# Fitting a minibinder to a PIN-family toxin

The site on this target, a putative PIN-family toxin from a Thermotogota toxin-antitoxin system, posed a mixed chemical problem. Exposed leucines and aromatic rings lay among acidic and basic side chains, so a binder had to cover nonpolar surface while leaving the charges paired or solvated.

Target sequence: MKIVVDTNVIISGLLKPRSHPAKILNSILFGEVRTCADSRIIDEYRNVLLRDKFSFPKEDVDSLISYLESTSILVSPPPVPFKIKDPGDMPFIEVAYYLHVPVVTGNVRHFKGLQEIKIFTPTEFLIFCRGYRENLSKQERKPN

The starting minibinder had 73 residues, with an acidic leading loop and two helices.

Starting sequence: DDDDDDDDDDDDESDDEFLKRLIERFYKRVQELIAAIQKEPDPEEKKKLLKELVVAIRWFFRYMFLYLRRARQ

All structures and binding effects described here, however reasonable they look, were computed rather than measured. Each step applied substitutions to the parent, meaning the best design up to that point.

## The two helices and their nonpolar contacts

Step 1 applied D5E/L22Q/V55F to the starting design. Binder Asp5, in the loop, had no lasting contact. Leu22 in helix 1 rested on target Phe30, and Val55 in helix 2 sat against target Leu29, Ser63 and Tyr67. The prediction flagged a possible large affinity loss. No reliable bound arrangement emerged, and the parent stayed. Phenylalanine may have crowded the valine's site, or glutamine may have covered Phe30 poorly.

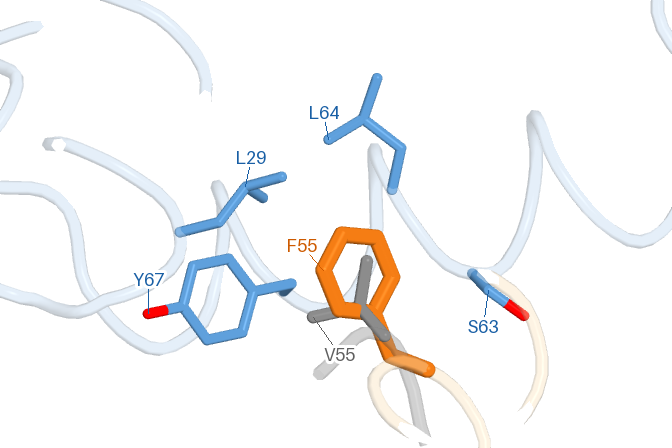
V55F beside target Leu29, Ser63, Leu64 and Tyr67, with the old side chain gray, the new one orange and target residues blue. Only one of the repeated predictions is pictured each time, with dashes for its possible hydrogen bonds; the discussion ignores those that don't recur across predictions.

Step 2 was D10E/L19F. Neither binder Asp10 in the loop nor Leu19 in helix 1 had touched the target steadily. Of the two designs, the better predicted binder was the variant, by a wide margin, and it became the parent. Glu10 remained free, and Phe19 only grazed target Pro17. Binder Arg62 exchanged its salt bridge with target Asp60 for packing against Leu14. These small changes did not explain so large a gain, although the ring may have steadied the binder's own helices.

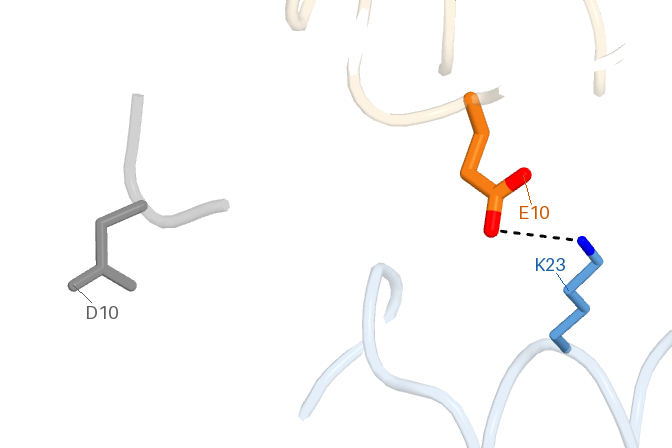
D10E near target Lys23, with the old binder overlaid on the new pose.

Step 3 made V55A/L66Y in helix 2. Binder Val55 had met target Leu29, Ser63 and Tyr67, while Leu66 had lain on target Pro17. Per the model, the pair probably lowered affinity sharply, and it was dropped. The binder shifted, Ala55 kept only Tyr67, and Tyr66 reached target Phe56 and Pro57. A smaller side chain at one point and a larger one farther along may have tilted the helix.

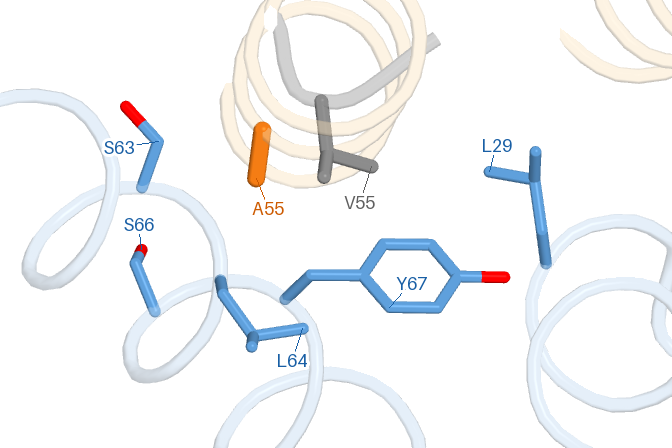
V55A among target Leu29, Ser63, Leu64, Ser66 and Tyr67.

Step 4 was D2F/R25P. Binder Asp2 had no regular partner, whereas Arg25 in helix 1 lay against target Phe30 and formed a salt bridge with Glu32. Assessed against the target, the variant showed a large predicted loss in affinity. It could not be placed with confidence. Proline was the likelier cause, since it removed the positive charge and tends to break helices.

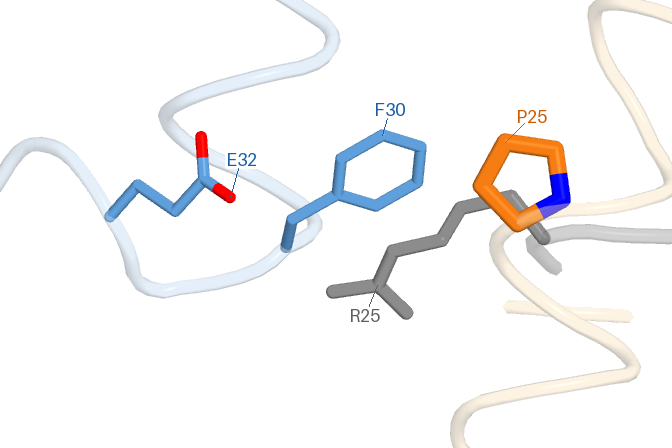
R25P beside target Phe30 and Glu32.

Step 5 introduced Q31R/V55A. Binder Gln31 in helix 1 had made no steady contact, and Val55 held its place by target Leu29, Ser63 and Tyr67. The computed flag was for a possible steep drop in affinity. Arg31 found no partner, and Ala55 again retained only Tyr67. The binder moved, and its Phe26 left target Asn26 and Leu29. The resemblance to step 3 suggested that alanine underfilled the site, though neither step tested it alone.

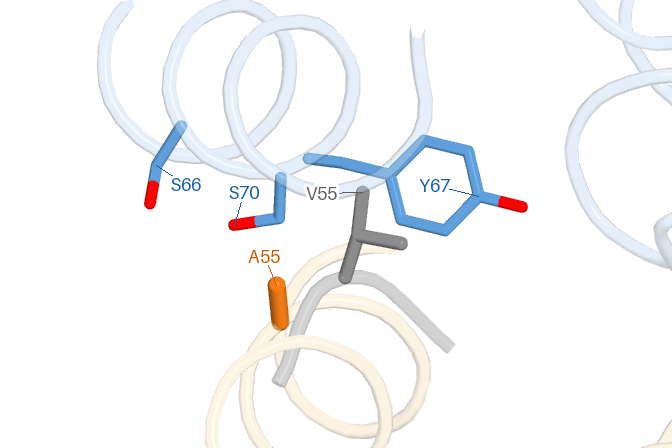
V55A with target Ser66, Tyr67 and Ser70, the old binder superposed on the new pose.

## The central patch and its charged borders

Step 6 was F26I/E52R/R62E. Binder Phe26 had covered target Asn26, Leu29 and Phe30. In helix 2, Glu52 had leaned on target Tyr67 and Thr71, and Arg62 had packed against target Leu14 and hydrogen-bonded to its backbone. Between parent and variant, the parent was expected to bind far better. The variant had no dependable pose. Losing the aromatic ring could have mattered, as could either charge reversal, particularly one placing an acid near target Asp60.

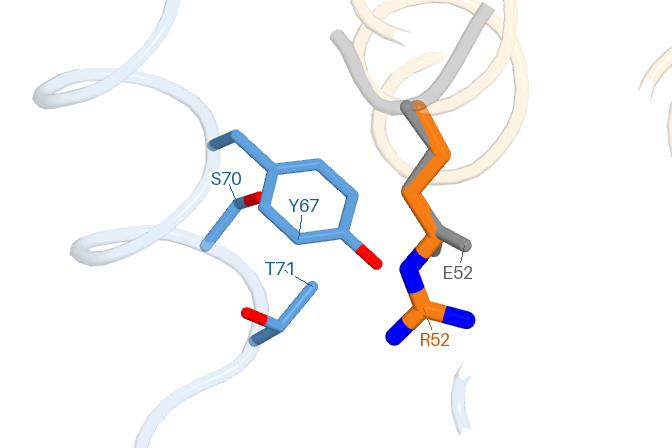
E52R beside target Tyr67, Ser70 and Thr71.

Step 7 brought L22D/E52L/V54L. Binder Leu22 had rested on target Asn26 and Phe30, and Glu52 on target Tyr67 and Thr71, while Val54 had just brushed target Ser63. According to the model, the set probably weakened binding greatly. In a shifted pose, Leu52 kept both neighbours, Leu54 had no lasting contact, and Asp22 scarcely reached Asn26 and Phe30. A short carboxylate was plausibly poor cover for the Phe30 ring.

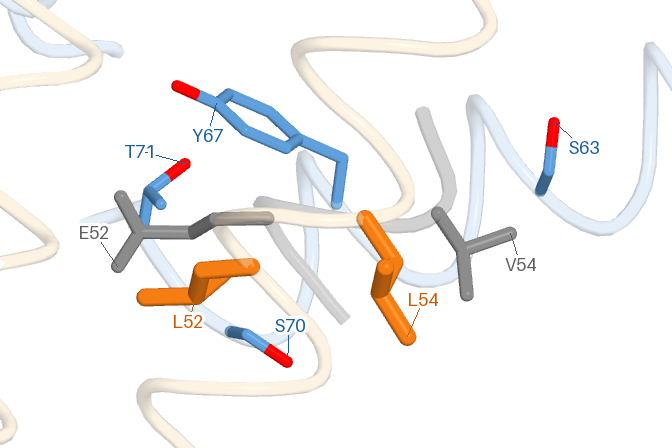
E52L/V54L with target Ser63, Tyr67, Ser70 and Thr71.

Step 8 made D15H/L22I in helix 1. Binder Asp15 had formed a salt bridge with target Arg18, and Leu22 had lain against target Asn26 and Phe30. Evaluated against the target, this variant gave a large computed loss in affinity. Its placement was uncertain. Histidine removed the charge that paired with Arg18, and β-branched isoleucine may have fitted less well than leucine, but the effects could not be separated.

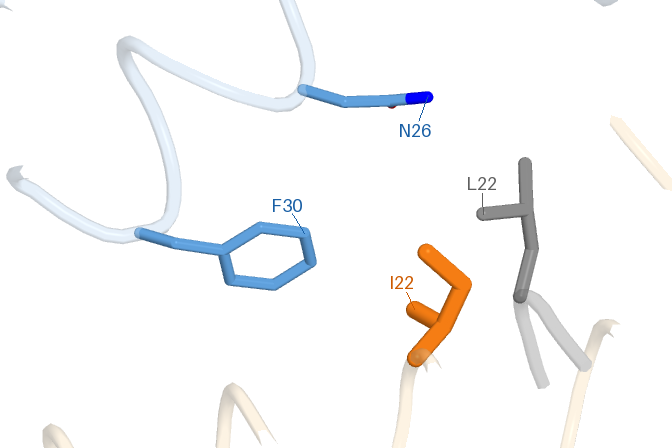
L22I next to target Asn26 and Phe30.

Step 9 was S14V/V55E. Binder Ser14 in the loop had skimmed target Arg18, and Val55 had nestled against target Leu29, Ser63 and Tyr67. The model flagged a possible major loss of affinity. The binder settled differently, with Val14 on target Pro17. Glu55 lay against target Ser66, Tyr67 and Ser70 and hydrogen-bonded to Ser66. The carboxylate probably favored these hydroxyl-bearing neighbours over Leu29, at the expense of the original packing.

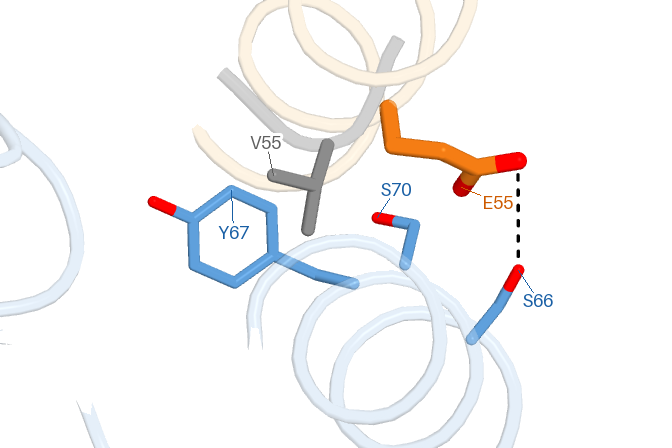
V55E with target Ser66, Tyr67 and Ser70, the old binder overlaid on the new pose.

## The acidic loop and the helical face

Step 10 made D2N/E10D in the loop, where neither binder Asp2 nor Glu10 had a steady target partner. Of parent and variant, neither was predicted to be the better binder, so the parent was retained. The new residues were equally unengaged. Because undoing D10E had no apparent cost, L19F probably accounted for the gain in step 2, unless D2N masked an effect.

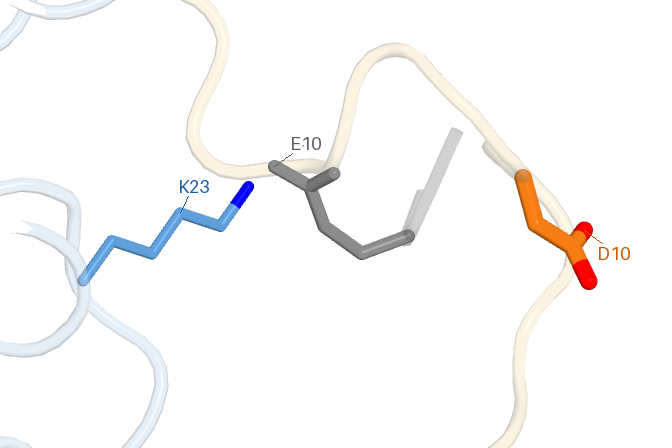
E10D near target Lys23.

Step 11 was E10D/L22K/V55A. Binder Glu10 had been free, Leu22 had touched target Asn26 and Phe30, and Val55 had touched target Leu29, Ser63 and Tyr67. Per the model, these substitutions probably cut affinity severely. No trustworthy complex resulted. Since E10D had been tolerated in step 10, suspicion fell on the charge at position 22 and the reduced bulk at 55.

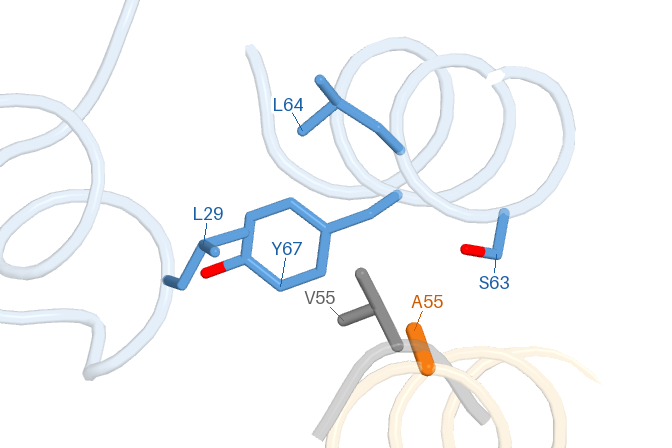
V55A among target Leu29, Ser63, Leu64 and Tyr67, with the variant laid onto the parent's pose.

Step 12 introduced F19M/K51Q/V55L. Binder Phe19 had grazed target Pro17, Lys51 in helix 2 had brushed target Ser66 and Ser70, and Val55 had met target Leu29, Ser63 and Tyr67. Modelled against the target, the variant showed a large loss in affinity. The pose moved, leaving Met19 without a steady contact, Gln51 just reaching Ser70, and Leu55 on Tyr67 alone. Binder Leu66 also left target Pro17. Nonpolar character alone may not have sufficed at position 55, although removing the Phe19 ring was another credible cause.

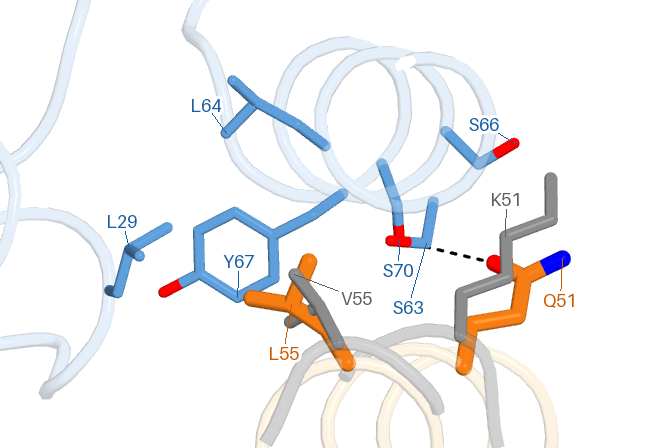
K51Q/V55L with target Leu29, Ser63, Ser66, Tyr67 and Ser70.

## The rim of the interface

Step 13 was F18D/R58N. Binder Phe18 in helix 1 had covered target Pro17 and Arg18. Arg58 in helix 2 had lain along target Glu59 and Asp60, forming a salt bridge with the latter. The prediction raised a flag for a possible heavy affinity loss. The binder shifted, Asp18 held no contact, and Asn58 hydrogen-bonded to target Ser63. That bond apparently could not replace both the aromatic packing and the charge pair.

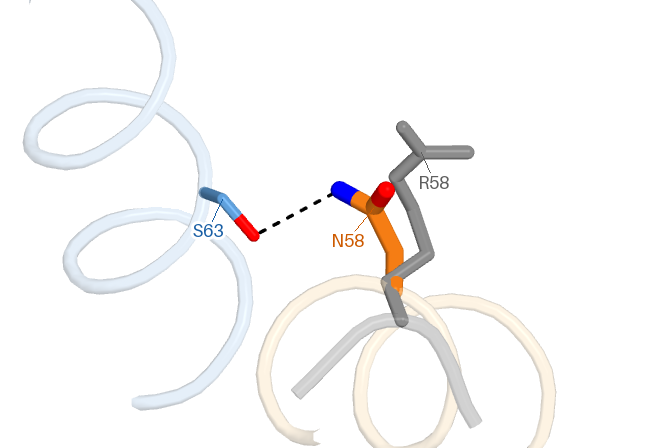
R58N beside target Ser63, with the old binder superposed on the new pose.

Step 14 brought E10Q/S14I/R29Y. Binder Glu10 had lacked a stable partner, Ser14 had skimmed target Arg18, and Arg29 in helix 1 had rested on target Phe30. Of the two, the parent was by far the stronger predicted binder. Gln10 and Ile14 made only glancing contacts around Arg18. Tyr29 packed against target Phe30 and Gly31 and hydrogen-bonded to Tyr67, but the pose changed and binder Phe26 lost target Asn26 and Leu29. The new rim contacts may have come at the cost of the central fit.

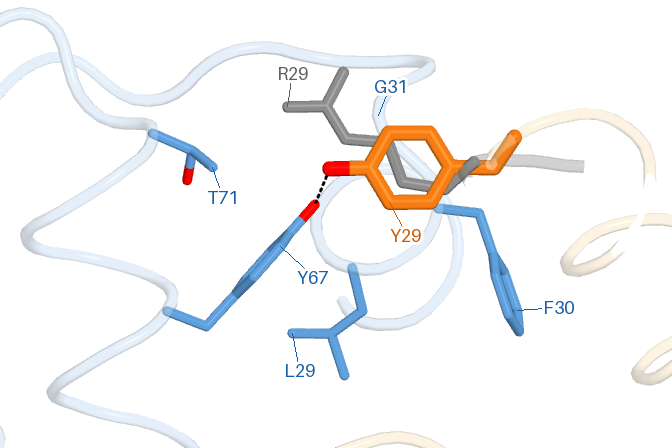
R29Y with target Leu29, Phe30, Gly31, Tyr67 and Thr71, the old binder overlaid on the new pose.

Step 15 made V55A/R58H/Y63S along helix 2. Binder Val55 had contacted target Leu29, Ser63 and Tyr67, and Arg58 had engaged target Glu59 and Asp60. Tyr63 had both packed against and hydrogen-bonded to target Asn26. By the model's account, the combination probably reduced affinity drastically. No convincing pose was found. Shortening all three side chains likely weakened packing and polar pairing together.

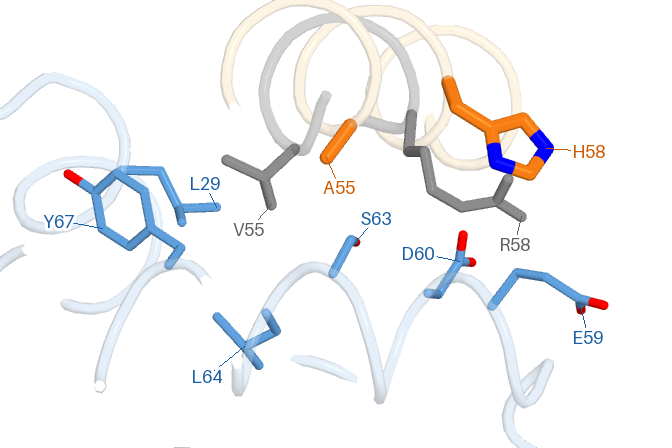
V55A/R58H with target Leu29, Glu59, Asp60, Ser63 and Tyr67, the variant laid onto the parent's pose.

Step 16 was D7P/E13L/E52M. In the parent's loop, Asp7 had no steady contact, and the backbone of Glu13 hydrogen-bonded to target Arg18. Binder Glu52 had leaned on target Tyr67 and Thr71. Assessed against the target, the variant showed a predicted gain in affinity and became the parent. Pro7 stayed free, Leu13 kept the backbone bond, and Met52 kept both neighbours. Binder Phe19 now settled onto target Pro17, and Arg62 traded its packing on target Leu14 for the Asp60 salt bridge.

Flexible, uncharged methionine may have suited the Tyr67 ring better than glutamate, but the loop substitutions could also have contributed. Leucine and arginine at position 52 had appeared only alongside other suspect changes, so they did not settle the question.

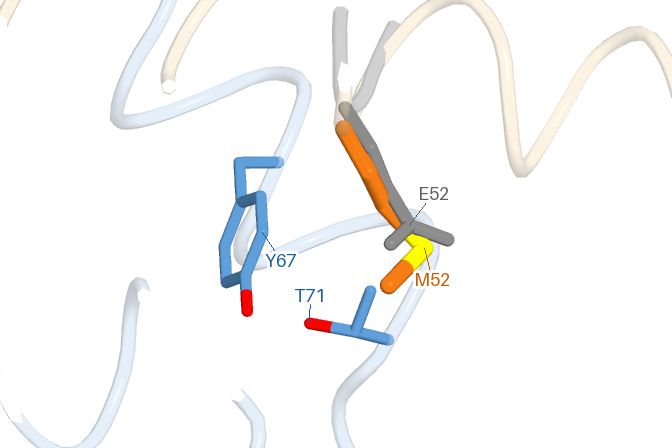
E52M beside target Tyr67 and Thr71.

## The whole interface

The best design came from step 16 and carried D7P/D10E/E13L/L19F/E52M. It was predicted to bind far better than the starting design, with a confidently modelled interface.

Final sequence: DDDDDDPDDEDDLSDDEFFKRLIERFYKRVQELIAAIQKEPDPEEKKKLLKMLVVAIRWFFRYMFLYLRRARQ

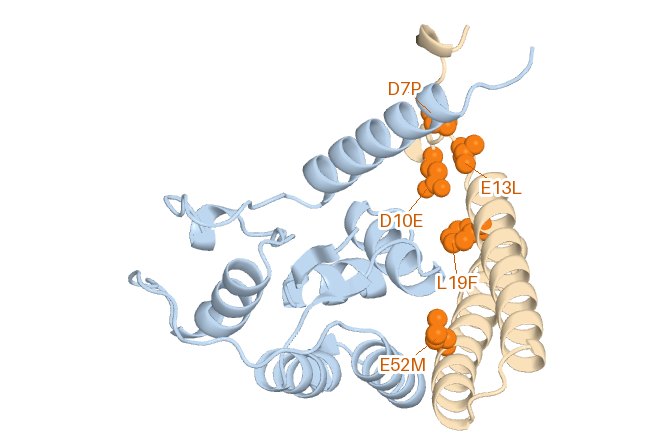
The final complex, with the target pale blue, the binder pale orange and side chains that differ from the start as orange spheres.

The predictions favored a nonpolar centre, with binder Phe26 over target Leu29 and Phe30, Trp59 (never varied) against target Leu14 and Leu29, and a compact valine at 55 between target Leu29, Ser63 and Tyr67. Nearby, they favored aromatic rings at binder positions 18 and 19 by target Pro17, methionine at 52 by target Tyr67, and a hydrogen-bonding tyrosine at 63 by target Asn26.

Around that centre, the preferred design matched charges. Binder Asp6, Glu10 and Asp15 paired with target Arg130, Lys23 and Arg18, respectively. Binder Arg25 paired with target Glu32, Arg58 and Arg62 both paired with target Asp60, and Arg29 hydrogen-bonded to the target backbone at Leu29 and Phe30.

The predictions disfavored variants that resized or charged Val55, put proline within helix 1, or removed the helices' salt bridges. Replacing Leu22 also always accompanied a predicted loss, although it was not among the final design's steady contacts. These cautions were inferred from combined substitutions. Every variant that shifted the pose fared far worse despite any new contacts, so the predictions favored refining the edges while leaving the central packing in place.